User: A cysteine sits in a loop at the binding site of my target, the mycothiol acetyltransferase from Janthinobacterium. What does this surface want from a minibinder?

Target: MPAITVRPLTPDDASAYRALRLAGITELPAAFCTTHAAESGLPLAQIAGRLRATSYQIIFGAFDKEQLIGIAGLRREPIAVVHDKASLWSVYVASQARGRGAGRQLVQAAIAHACSVPELARVRLAVVQDNHAALTLYLACGFTLEDSPASDGMLQMQLLLPRPARASAESNVFMKINTLQIPAK

Starting binder: MKLETKEQREKAKEFAIKAIKADLEGKITAEQMAEWLELQKEMKKNPEKRIFENELYNELTDKVVED

Co-folded model of the target and the binder:
Amino acid sequence: MPAITVRPLTPDDASAYRALRLAGITELPAAFCTTHAAESGLPLAQIAGRLRATSYQIIFGAFDKEQLIGIAGLRREPIAVVHDKASLWSVYVASQARGRGAGRQLVQAAIAHACSVPELARVRLAVVQDNHAALTLYLACGFTLEDSPASDGMLQMQLLLPRPARASAESNVFMKINTLQIPAK
Amino acid sequence: MKLETKEQREKAKEFAIKAIKADLEGKITAEQMAEWLELQKEMKKNPEKRIFENELYNELTDKVVED
Repeated sequence: MPAITVRPLTPDDASAYRALRLAGITELPAAFCTTHAAESGLPLAQIAGRLRATSYQIIFGAFDKEQLIGIAGLRREPIAVVHDKASLWSVYVASQARGRGAGRQLVQAAIAHACSVPELARVRLAVVQDNHAALTLYLACGFTLEDSPASDGMLQMQLLLPRPARASAESNVFMKINTLQIPAK
Repeated sequence: MKLETKEQREKAKEFAIKAIKADLEGKITAEQMAEWLELQKEMKKNPEKRIFENELYNELTDKVVED
């Protein structure tokens, strides 16, 4: 068996997920966009509900055998005009498990899933600018910096997803408005 | 839409939940859509507003997606 495997988490993983997520919030609070107090106060059942894979959210786990050592969430925008976008969030690998490719495998699994979602055109993320390891990882996975202004030490990055769903959506828009030769909005 | 006060943030959450429910029913208005896009821009302006963004999406997952 490979040393590290990646799979979607399920509600049965809730306790392990919460423990690892709280460790990540403690280490890198700005990267999680939440607080330890807020997360530690959540009922476990609510956390388990968030692990259920849906058309809007899926959370991946990296495992060393049976032990959860890393997490990454993919969260789709819920409203139709921006439904072509998803955010990568809460990417964390336990400190003792770093340097083994788990972070890359998690991000690649999230990207592969995003590619399988109809009409999803891009994945976005925010990263603390001082987190050089995370920034290096995301660049290596193909993310590029957005032109958005930096906000208090956070950088915005995006990855454009390949055809065919993106190309089909743009072609349909061009067919509807392209009698006027208008660029996509 | 501003997110500077607790009241503004709570009103933004109420708006977002209504707009997303309307969108799922195919009834979202152009005004709601425009307001949502402005809220998205506002949520990304600084770390405190990004905490709000995360809280909002968790509430959407809990309240809307479970349906």

Advisor: We can compare each mutant with the working design, the best one up to that point. All structures and binding effects here are computed predictions, with no measurement behind them.

User: What does Q40L/E59Y do?

Advisor: The modelled interaction gets weaker, so the start remains the working design. Binder helices 2 and 3 each gain a more hydrophobic side chain, but neither design is placed reliably on the target, so contacts cannot explain the result.

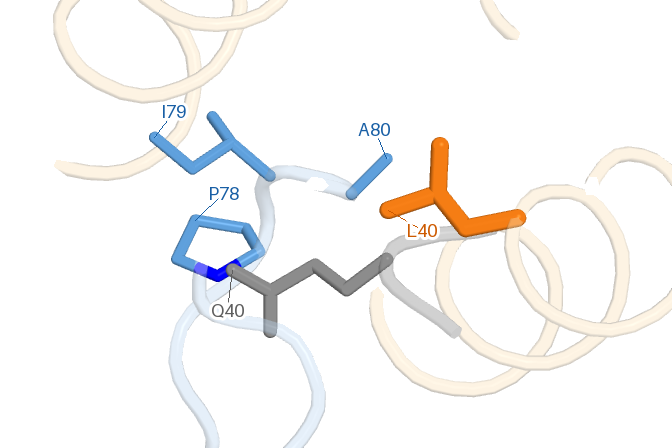
Q40L near target Pro78, Ile79 and Ala80, with the old binder overlaid on the new pose, the old side chain gray, the new one orange and target residues blue. Each close-up shows one of several predicted models, with close polar atoms joined by dashes; the text goes by what most predictions agree on, which may be fewer bonds.

User: And N46S/V65L?

Advisor: The modelled interaction becomes far stronger, making this the working design. The binder now has a defined position, with its loop residue Leu65 against target Tyr56 and Pro78, while its Ser46 only grazes target Asp152. Leucine covering those two rings is a plausible cause, though the mutations arrive together.

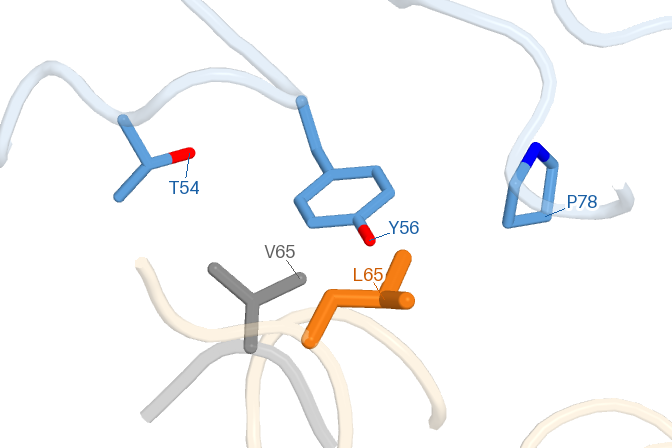
V65L beside target Thr54, Tyr56 and Pro78.

User: How does K44R/T61K fare?

Advisor: It greatly weakens the modelled interaction. In binder helix 2, Lys44's backbone hydrogen bond to target Ser151 gives way to an arginine salt bridge with target Glu77, close to the like charge of target Arg124. Binder Lys61 presses against target Arg50 and Gln57, which threonine only brushes, and hydrogen-bonds to the target's Arg52 backbone. Repulsion from these arginines may outweigh the new bonds.

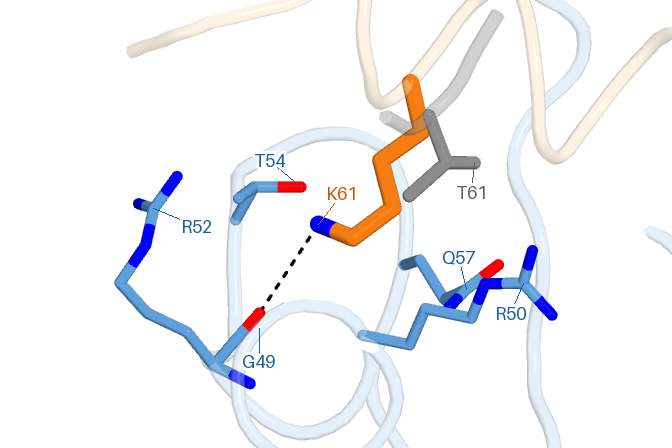
T61K with target Arg50, Arg52 and Gln57.

User: What about P47A/L65V?

Advisor: The predicted interaction is much weaker. Binder Val65 keeps target Tyr56 but loses Pro78, suggesting that leucine's extra reach matters. In binder helix 3, Ala47 also trades proline's packing against target Asp152 for a backbone hydrogen bond, so the cost may be shared.

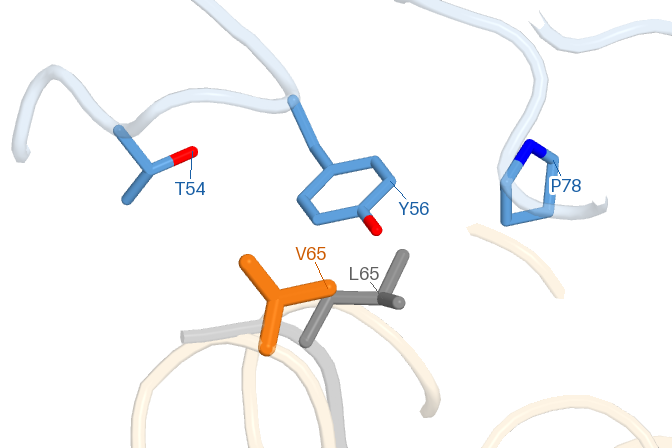
L65V near target Thr54, Tyr56 and Pro78.

User: What happens with Y57F/D62L?

Advisor: The modelled interaction weakens. Without its hydroxyl, binder residue 57 in helix 3 cannot hydrogen-bond to target Glu77, and binder Gln40 loses its bond there too. Binder Leu62 rests against target Gln46, giving up aspartate's hydrogen bond to it and salt bridge with target Arg50. Both mutations remove polar pairings, which probably explains the decline.

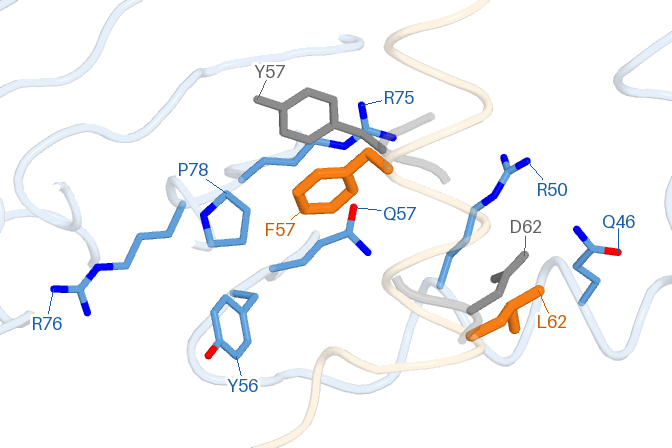
Y57F/D62L among target Gln46, Arg50, Gln57 and Arg75.

User: And D23G/Y57F?

Advisor: This mutant's computed interaction is far weaker. In binder helix 1, Asp23 lies against target Ile79 and hydrogen-bonds to the target's Ala80 backbone, whereas glycine holds no lasting contact and may loosen the helix. Binder Phe57 keeps target Arg75 but loses Glu77 and Pro78. Either mutation could contribute.

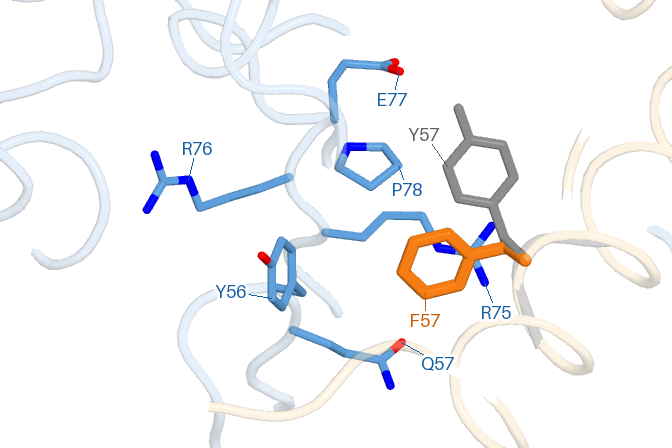
Y57F beside target Arg75, Glu77 and Pro78.

User: What comes of S46Y/N54Q?

Advisor: A large weakening of the modelled interaction. Binder Tyr46, like serine, hardly meets target Asp152. In binder helix 3, Asn54 hydrogen-bonds to the backbone of the target's loop cysteine, Cys33, while the longer glutamine lies against target Trp89 instead. That bond may need the shorter amide.

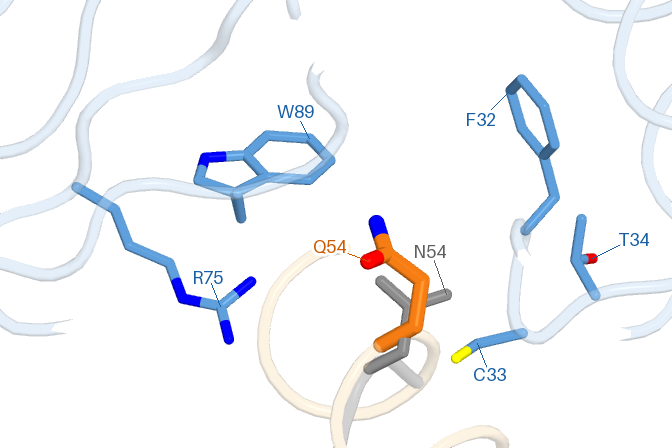
N54Q with target Cys33, Thr34 and Trp89.

User: How about R50Y/D62L?

Advisor: The predicted interaction weakens sharply. Binder Tyr50 keeps arginine's contacts with target Cys33 and Met154, adding target Ala126 and a hydrogen bond to target Gln156. However, binder Leu62 has no stable partner, and the target's own Arg50 loses both its salt bridge and its contact with binder Asn58. Those losses may dominate, though the tyrosine could also be unfavorable.

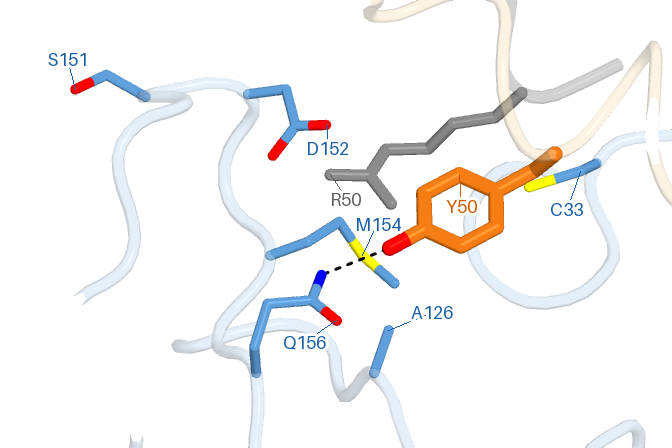
R50Y among target Cys33, Ala126, Met154 and Gln156.

User: What does D23S/E66K do?

Advisor: It strengthens the modelled interaction, and both mutations enter the working design. Binder Ser23 stays against target Ile79 but loses the bond to target Ala80. The binder's loop residue 66 shifts its glancing contact from target Tyr56 to Arg52. Elsewhere, binder Leu37 gains target Val81, while binder Trp36 leaves target Pro78. These contacts do not clearly explain the gain.

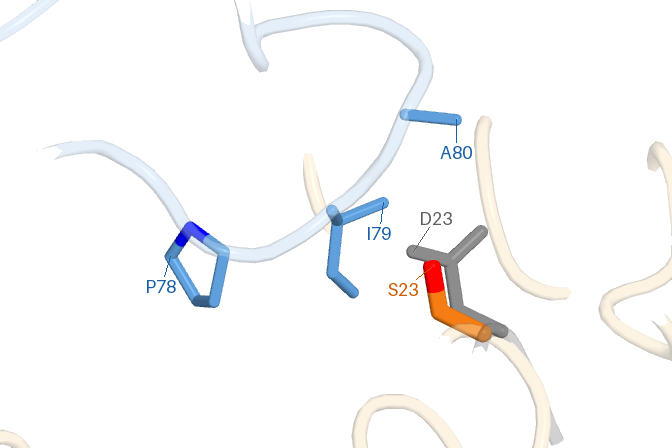
D23S near target Pro78, Ile79 and Ala80.

User: And L65Y/K66Q?

Advisor: The modelled interaction comes out much weaker. Binder Tyr65 still meets target Tyr56 and Pro78, and binder Gln66, like lysine, skims target Arg52. Among several shifts elsewhere, binder Asn58 loses a hydrogen bond to target Arg75, and binder Leu37 leaves target Val81. The bulkier ring may be nudging the binder out of position.

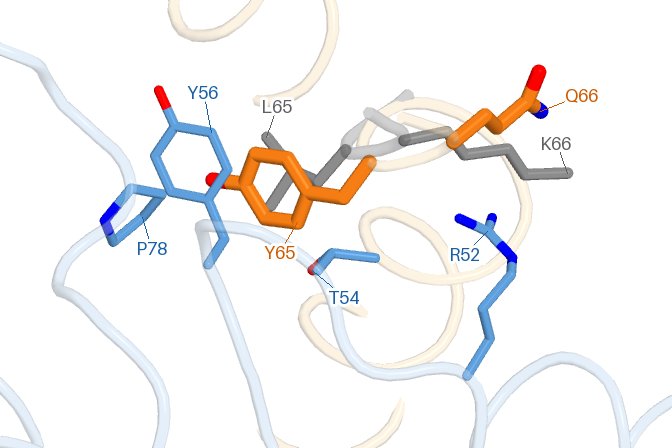
L65Y/K66Q with target Arg52, Tyr56 and Pro78.

User: How does S23T/Y57R compare?

Advisor: The modelled interaction gets stronger, and this becomes the working design. Binder Thr23 keeps target Ile79 and restores the hydrogen bond to the target's Ala80 backbone. Binder Arg57 still lies along target Arg75 and replaces tyrosine's hydrogen bond to target Glu77 with a salt bridge. Either polar pairing, or both, could account for the gain.

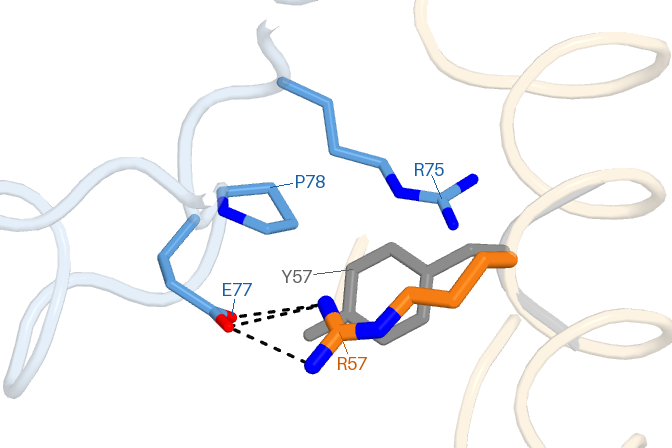
Y57R beside target Arg75, Glu77 and Pro78.

User: What about T61L/L65M?

Advisor: The computed interaction is far weaker. Binder Leu61 settles against target Gln57 and Arg75, where threonine makes only light contact with target Arg50 and Gln57. Binder Met65 retains leucine's partners, but binder Ile28 loses target Ile79 and binder Arg50 loses target Cys33. A greasy side chain may suit that polar patch poorly, and methionine's flexibility could add a cost.

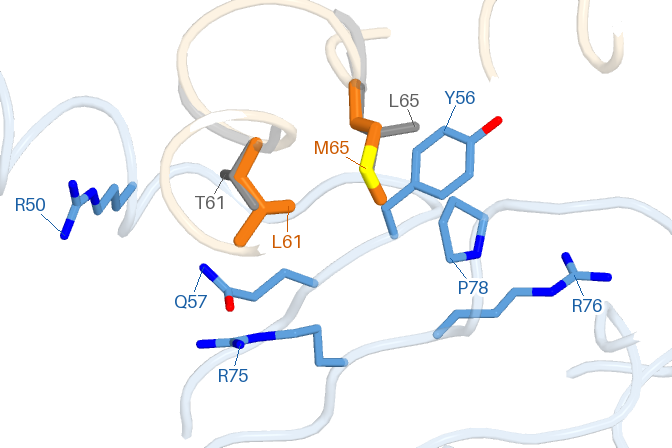
T61L/L65M among target Tyr56, Gln57, Arg75 and Pro78.

User: And P47W/N54V?

Advisor: That pair makes the modelled interaction much weaker. Binder Trp47 swaps proline's packing against target Asp152 for a backbone hydrogen bond and reaches target Ala30 and Cys33. Binder Val54 still touches that cysteine, but its side chain cannot form asparagine's hydrogen bond. Losing this bond is a plausible cause, as in the N54Q mutant.

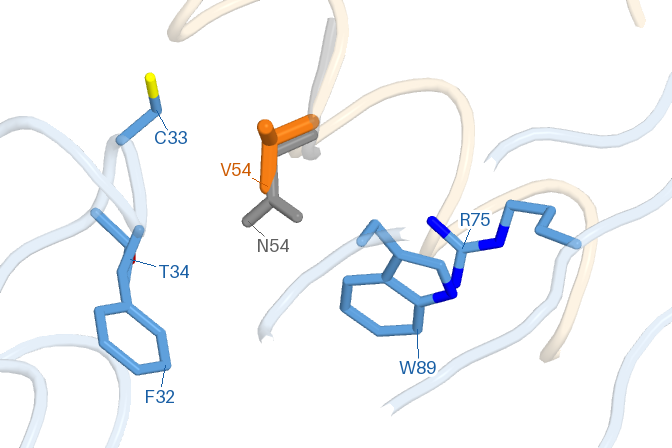
N54V near target Phe32, Cys33 and Trp89.

User: What happens with M33S/L65I?

Advisor: The predicted interaction gets weaker. In binder helix 2, Ser33 still contacts target Val81, though with less nonpolar surface than methionine offers. Binder Ile65 keeps target Tyr56 and misses Pro78, as valine does, suggesting that branching next to the backbone fits poorly here.

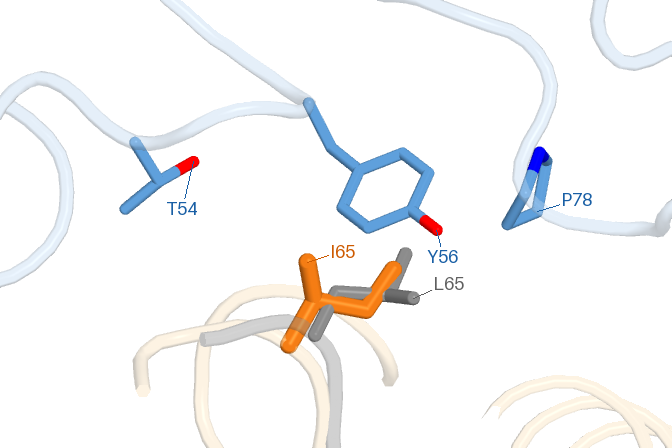
L65I with target Thr54, Tyr56 and Pro78.

User: How does I28V/P47S fare?

Advisor: It weakens the modelled interaction. Shortening the binder's loop residue Ile28 removes its packing against target Ile79, leaving a faint touch on target Ala80. Binder Ser47 hydrogen-bonds to target Asp152 in place of proline's packing. The new bonding may not repay the lost nonpolar contact or proline's rigidity.

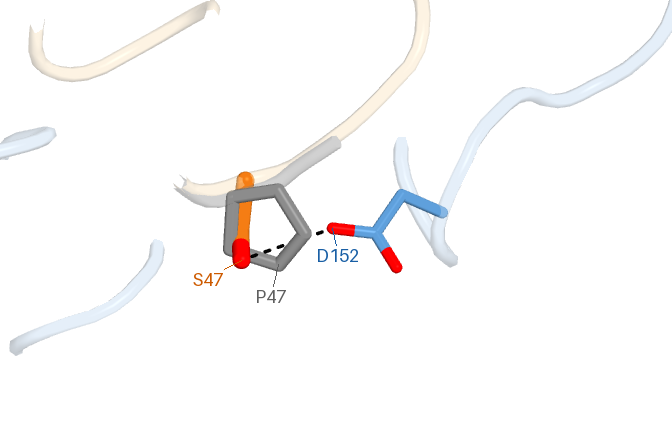
P47S beside target Asp152.

User: Which design ranks highest overall?

Advisor: The one carrying D23T/N46S/Y57R/V65L/E66K relative to the start. Its modelled interaction is far stronger, and its interface is confidently predicted.

Its sequence: MKLETKEQREKAKEFAIKAIKATLEGKITAEQMAEWLELQKEMKKSPEKRIFENELRNELTDKVLKD

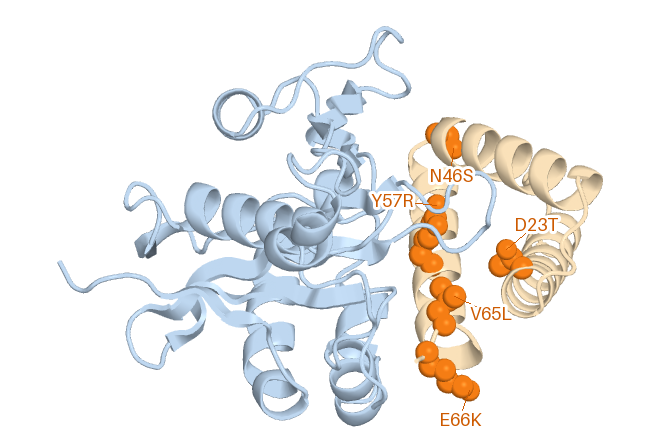
The whole final complex, with the target pale blue, the binder pale orange and side chains that differ from the start as orange spheres.

User: So what does this target want from a binder?

Advisor: The predictions favor nonpolar cover for the target loop bearing Pro78, Ile79 and Val81, supplied by binder Ile20, Ile28, Met33, Trp36 and Leu37. Binder Thr23 adds a small side chain that both packs and hydrogen-bonds there, and leucine at binder position 65 spans target Tyr56 and Pro78.

Around that patch, they favor matched polar partners: binder Arg57 and Gln40 for target Glu77, binder Asp62 for target Gln46 and Arg50, binder Asn54 for the target's Cys33 backbone, and binder Asp67 for target Ser55. Target Asp152 takes a salt bridge from binder Arg50 and packing from binder Pro47.

On the binder, they disfavor glycine at 23, phenylalanine at 57, leucine at 62, lysine or leucine at 61, glutamine or valine at 54, and valine, isoleucine, methionine or tyrosine at 65. Because the mutations come in pairs, each of these single-position preferences remains an inference.